Fitting a minibinder to a DUF5659 domain

A binder for this site has to cover aromatic and aliphatic side chains while also satisfying the backbone amides and carbonyls that lie among them. Burying nonpolar surface is generally favorable, but burying a polar group without a partner is costly. The target is a DUF5659 domain-containing protein from Bacillales, possibly one domain of it, and the binder has 84 residues. All structures and binding outcomes here come from a computer model, and none is measured in the laboratory.

Target sequence: MTNLKVKERFYFSYSKKESDFLKEKGLFYITKAIHPQSNVCFTMWDRNEDLLTILKEFNQLHKNVN

Starting binder: SNPNEAVIVIKLGGIEVLRVTYDKNNPDEALKALEKARKRLLKLKKVSKRFVQLSIEAAIGLIKEGEPGAIIDIPLPSEIEEQN

Predicted structure:
């Protein structure tokens, strides 16, 4: 759908640990961004099947406190 | 501090290439500036067309959804390749 909302089209990662994991698995962020009022840093990723699969792996590892 | 004022900054490899201050209730001029920037950036050598397109699309979406703005840094192809 070409008119998807931005957070439905893209995944926003606010965790350096998460972003580093995604990069280690061979993905690339579309951009690094900062919310200028809060100075919160985040990376934006294309929401594709590979991302969702790797995110499930990250969440399982994070939940299990490895 | 103006509560309706927001800013979009586009950087390319850490270098600012566009800065647009806009009224969150009247974003049309900012949207036009982003479209113009998209065209300009796509003409450059040493850019990733995919990352430029997606980053500008994300900025447009943030504006349309009423987000408070963003500083967006588009990675250069050399930066992407070095991360492999």
């Amino acid at each position: 759908m070409t008119n998807l909302k931005v957070k439905e089209r893209f995944y926003f990662s606010y965790s350096k640990k998460e972003s580093d994991f995604l990069k280690e698995k061979g993905l690339f962020y579309i951009t690094k961004a900062i919310h200028p009022q809060s100075n919160v840093c985040f990376t934006m990723w294309d929401r594709n099947e590979d991302l969702l699969t790797i995110l499930k792996e990250f969440n399982q590892l994070h939940k299990n406190v490895n | 501090s103006n509560p309706n004022e927001a800013v979009i900054v586009i950087k390319l490899g850490g270098i600012e290439v566009l800065r647009v201050t806009y009224d969150k209730n009247n974003p049309d001029e900012a949207l036009k500036a982003l479209e113009k920037a998209r065209k300009r950036l796509l003409k450059l050598k040493k850019v990733s067309k995919r990352f430029v397109q997606l980053s500008i699309e994300a900025a447009i979406g943030l504006i349309k959804e009423g987000e408070p703005g963003a500083i967006i840094d588009i990675p250069l192809p050399s930066e992407i390749e070095e991360q492999n």

At the outset, the binder's second helix lies across target V6, F10 and I30, while its third strand pairs with the target backbone at K32 and I34. Each candidate carries a mutation in the binder and is compared with the parent sequence, the best design up to that point.

Q: What does I74->L, in the binder's third strand, do?

A: It is predicted to weaken binding. I74 only grazes target T31, and with leucine the model cannot place the binder reliably, so the contacts give no explanation. One possibility is that isoleucine, a β-branched residue well suited to strands, supports the binder's own structure.

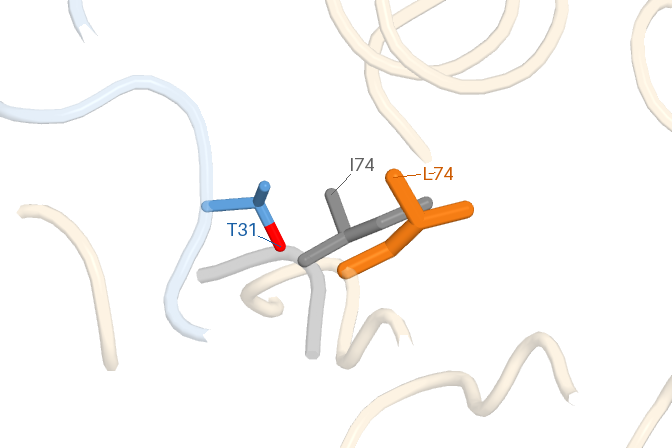
I74->L beside target T31, with the old side chain in gray, the new one in orange and the target in blue. Only one of the repeated predictions is pictured each time, with dashes for its possible hydrogen bonds; the description keeps to bonds found in a majority of the models.

Q: How does R50->K, in the second helix, fare?

A: The prediction is essentially unchanged. R50 forms a salt bridge with target D46, whereas lysine keeps the charge but finds no lasting partner. The bridge therefore seems to contribute little. The parent sequence stays.

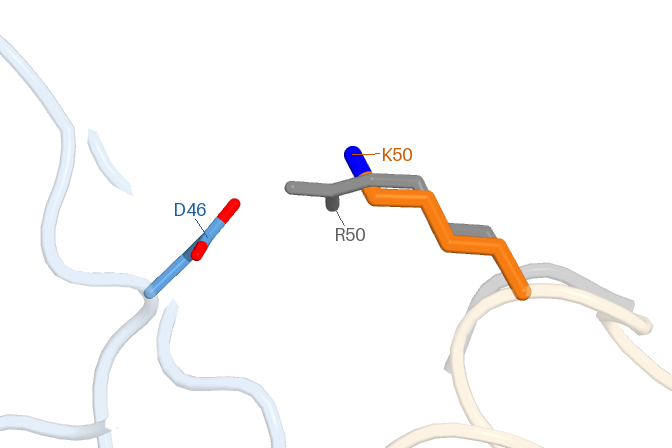
R50->K with target D46.

Q: What follows from I71->K, in the third strand?

A: This candidate underperforms in silico. I71 makes a backbone hydrogen bond with target I34 and rests against target P36. The lysine version has no trustworthy docked structure, so we can only infer that a long, charged side chain is poorly accommodated beside the paired strands.

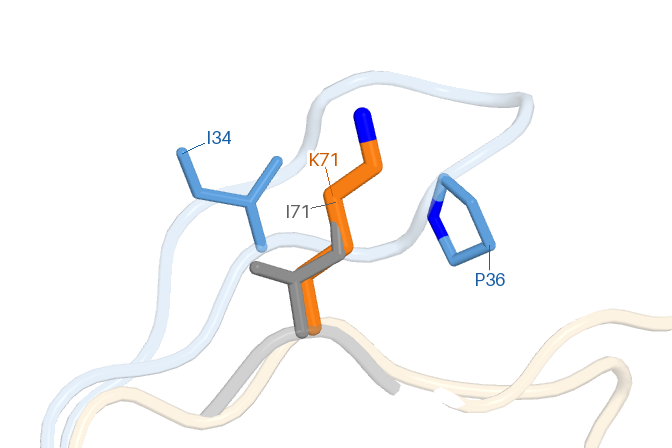
I71->K with target I34 and P36.

Q: What is the effect of F51->L, in the second helix?

A: There is no appreciable predicted change. The phenylalanine ring touches target F28, Y29 and I30, while the smaller leucine reaches only I30. Elsewhere, binder Q83 meets target Y29 and binder S55 loses its hydrogen bond to the I30 backbone. The ring appears dispensable, but the mutation is not kept.

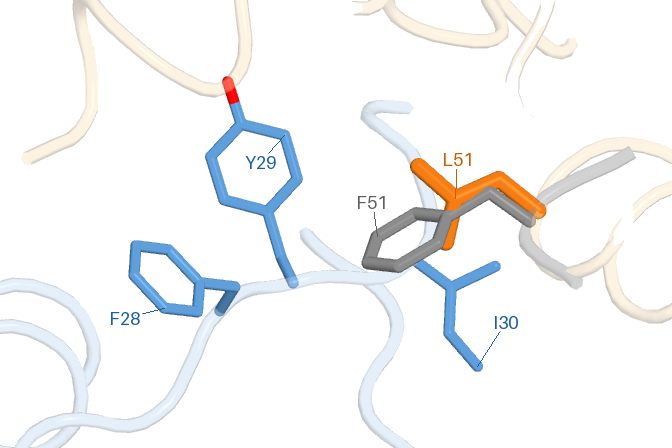
F51->L with target F28, Y29 and I30.

Q: And F51->Q, at the same position?

A: The result is a large predicted gain. Glutamine gives up the ring's contact with target F28, still lies against I30, and hydrogen-bonds to the backbone of Y29 and I30. Binder E57 also reaches target F10, and binder I74 gains a backbone hydrogen bond with target T31, while S55 again loses its bond. Since leucine also removes the ring and brings no benefit, the likely cause is the amide, which can satisfy backbone groups that a hydrocarbon merely covers. This candidate becomes the parent sequence.

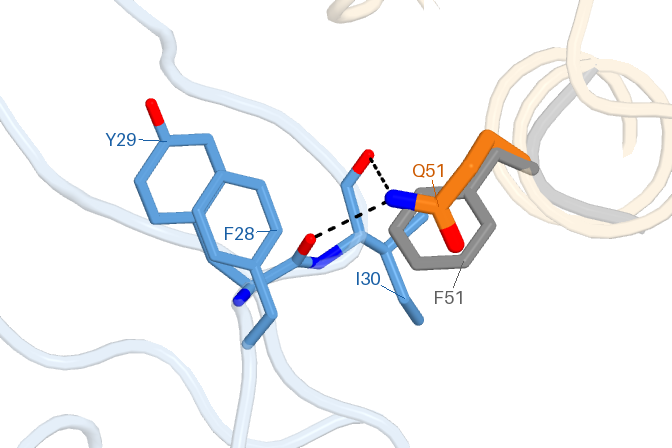
F51->Q with target F28, Y29 and I30.

Q: What comes of L62->M, further along the second helix?

A: It outperforms the parent sequence in silico. In that parent, L62 touches only target V6; methionine extends to F12 and F42 as well. Its unbranched, flexible chain and polarizable sulfur plausibly fit these rings better. Although the hydrogen bond between binder I74 and target T31 disappears, M62 is carried forward.

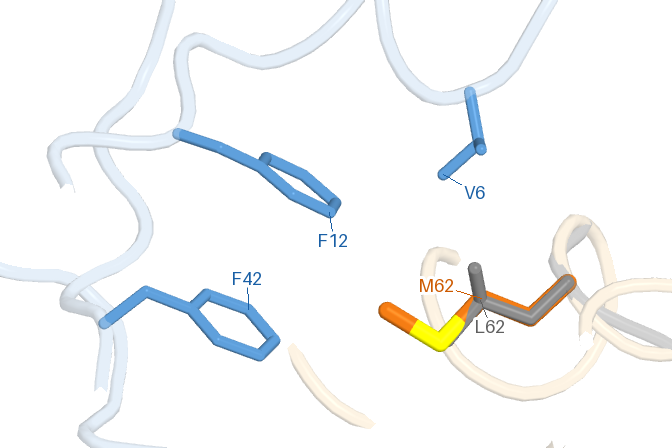
L62->M with target V6, F12 and F42.

Q: How does A70->L, in the third strand, compare?

A: Binding is predicted to strengthen. Alanine just brushes target I34 and P36, whereas leucine settles against F42 and M44, apparently filling hydrophobic space that a methyl group cannot reach. Binder S55, P68 and I71 gain contacts with target T31, Q37 and I34, respectively, while binder A58 leaves target M44 and binder E65 leaves target K5. L70 joins Q51 and M62 in the parent sequence.

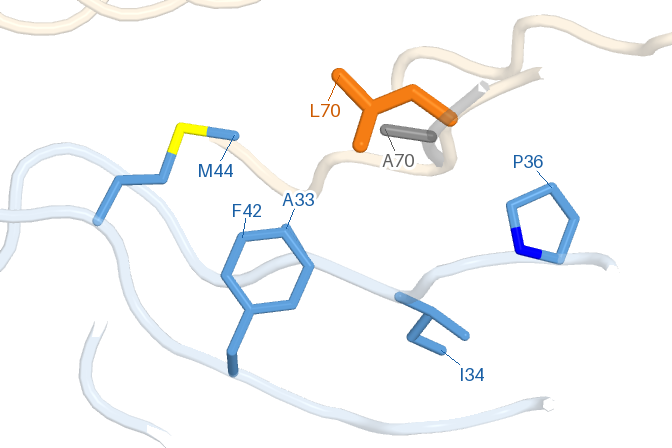
A70->L with target A33, I34, P36, F42 and M44.

Q: What happens with P75->L, in the loop after the third strand?

A: It brings a large predicted loss. Proline sits against target F28 and Y29, and leucine retains only Y29. Binder S55 parts from target T31 and binder L70 from target M44. New contacts, from binder A58 to M44 and binder Q83 to Y29, do not compensate. Proline restricts the backbone, so its removal may disturb the seating of the whole adjoining strand. P75 stays.

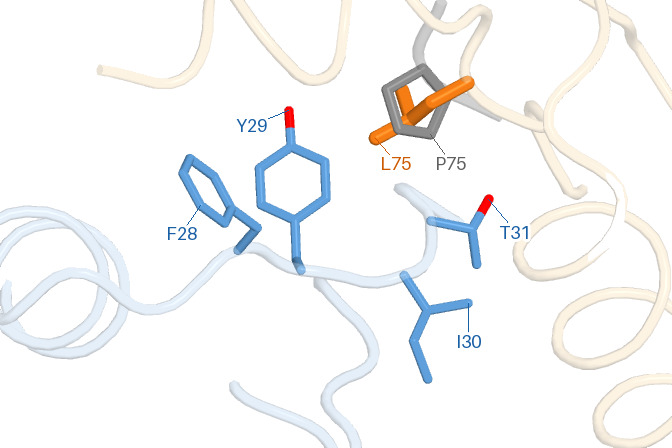
P75->L with target F28, Y29, I30 and T31.

Q: What does R40->K, in the first helix, change?

A: Predicted binding stays about level. Neither side chain has a persistent contact with the target, and the only difference is that binder E65 regains target K5. A conservative swap away from the interface has little to act on, and it is not adopted.

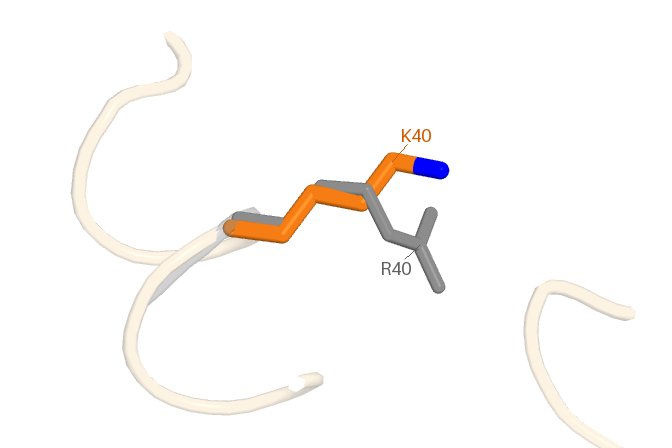
R40->K, with no target residue near enough to draw.

Q: Back in the third strand, how does I74->E perform?

A: It underperforms by a wide margin in silico. Isoleucine's slight touch on target T31 cannot account for this, and the glutamate version gives no dependable complex to inspect. Together with the leucine result, this suggests that position 74 has a structural role, sensitive to shape and perhaps more so to charge.

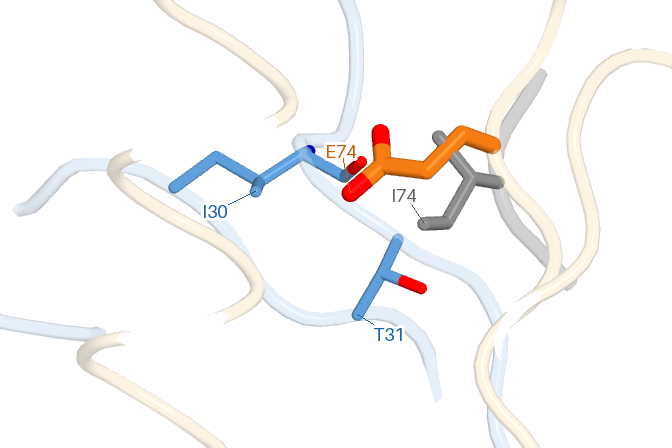
I74->E with target I30 and T31.

Q: What is the outcome of I71->Q, in the same strand?

A: The model sees little difference. Glutamine keeps both the backbone hydrogen bond and the side-chain contact with target I34, losing only P36. Strand pairing may thus matter more here than a hydrophobic side chain. Lysine's earlier loss could reflect its charge or length, although it arises in a different parent sequence. I71 is retained.

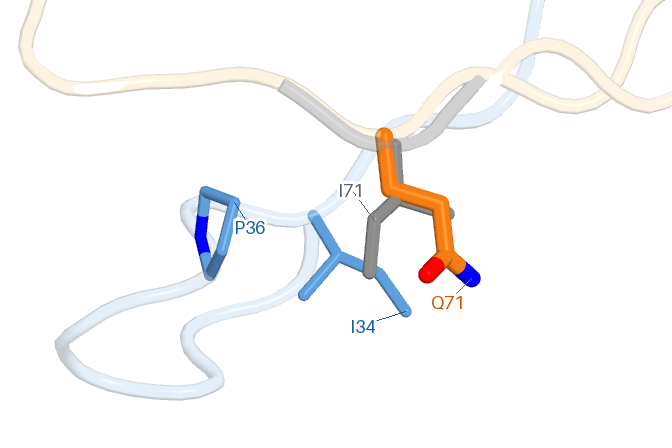
I71->Q with target I34 and P36.

Q: What about its neighbor, with L70->K?

A: This mutation is predicted to weaken binding sharply. Leucine contacts target F42 and M44; lysine keeps F42 but trades M44 for H35. Binder V7, S55 and P68 lose target P36, T31 and Q37, respectively, though binder A58 and E65 recover target M44 and K5. The probable difficulty is putting an ammonium group into a hydrophobic patch. The parent sequence stands.

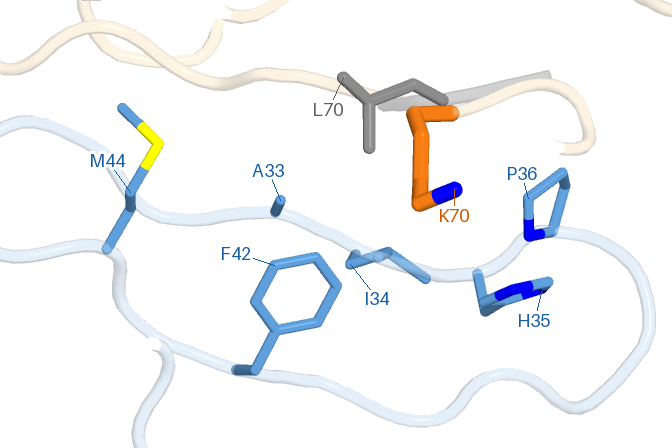
L70->K with target A33, I34, H35, P36, F42 and M44.

Q: Where does E65->P, late in the second helix, leave the design?

A: It performs much like the parent sequence in silico. Glutamate leans on target V6 and hydrogen-bonds to its backbone, and proline sustains neither interaction. These contacts seem expendable, and proline may do little damage so near the end of the helix. E65 remains.

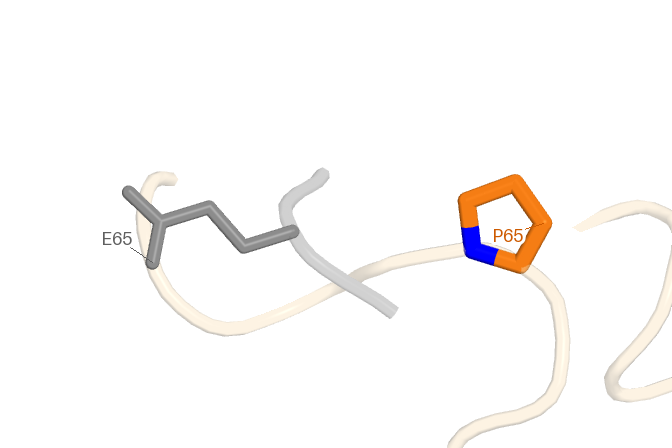
E65->P, with the old binder laid onto the new pose and no target residue near enough to draw.

Q: How does L70->I, in the third strand, turn out?

A: There is neither a clear predicted gain nor a loss. Isoleucine holds target F42 and releases M44, which binder A58 picks up. Set beside alanine and lysine, this suggests that the position needs nonpolar bulk, with some freedom in branching. Leucine stays in place.

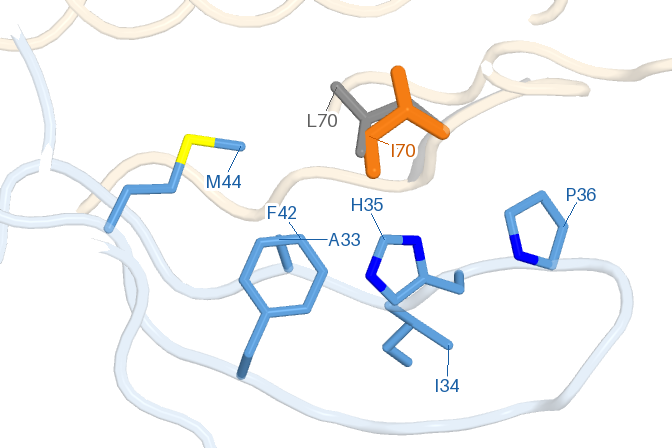
L70->I with target A33, I34, H35, P36, F42 and M44.

Q: What results from E67->N, in the loop before the third strand?

A: Computed binding hardly moves. Glutamate hydrogen-bonds to target H35, while the shorter, neutral asparagine makes no stable contact. Water may replace such a bond at little cost. The parent sequence is unchanged.

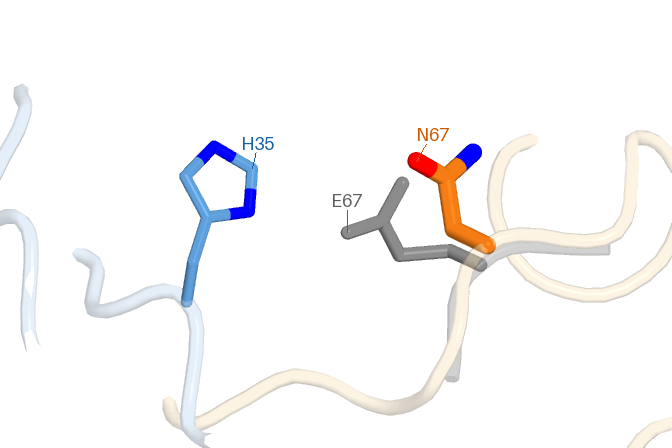
E67->N with target H35.

Q: In the same loop, what does G69->L do?

A: The outcome is a predicted loss. Glycine is scarcely in contact with target P36, and leucine does press against it. However, binder V7 loses P36, binder P68 loses target Q37, and binder Q51 loses its hydrogen bond to the target I30 backbone; binder E65 regains target K5. The added bulk may shift the binder, or the loop may need a backbone conformation that suits glycine. G69 is kept.

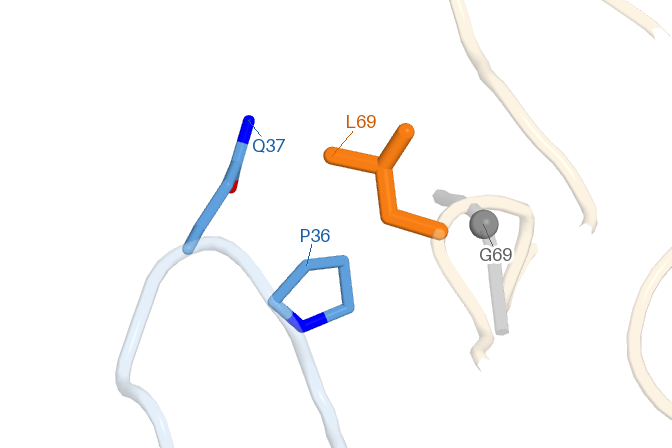
G69->L with target P36 and Q37.

The best design overall is F51->Q/L62->M/A70->L, which far outperforms the starting binder in silico and has a confidently modelled interface. In its final structure, M62 touches target V6 and F12, so the contact with F42 seen earlier is less certain.

Final binder: SNPNEAVIVIKLGGIEVLRVTYDKNNPDEALKALEKARKRLLKLKKVSKRQVQLSIEAAIGMIKEGEPGLIIDIPLPSEIEEQN

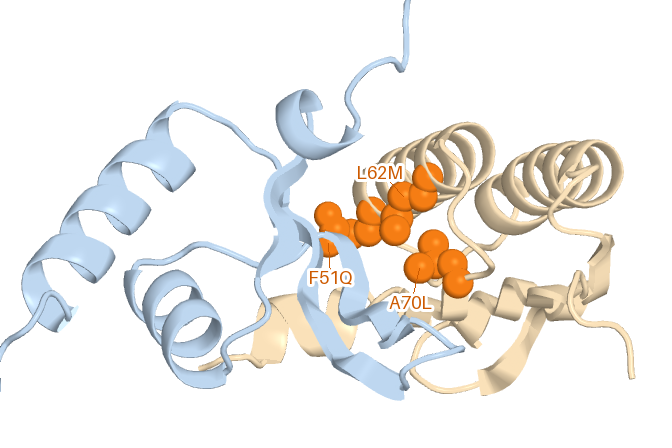
The whole final complex, with the target in pale blue, the binder in pale orange and the side chains that differ from the start as orange spheres.

The predictions favor a binder that meets target backbone with polar groups and hydrophobic patches with nonpolar side chains. At binder position 51, they prefer glutamine, hydrogen-bonded to the backbone of target Y29 and I30, over phenylalanine or leucine. They favor methionine at 62, against target V6 and F12, and leucine or isoleucine at 70, against target F42. Around these positions, binder L54 and A58 cover target F10, and binder I71 and D73 pair with the target strand, though none of these but I71 is tested by mutation.

The predictions also favor keeping G69, I74 and P75, which probably shape the binder's third strand and its flanking loops. The substitutions to avoid are lysine at 70 or 71, glutamate at 74, and leucine at 69, 74 or 75. The polar contacts of binder R50, E65 and E67 can each be given up with little predicted cost.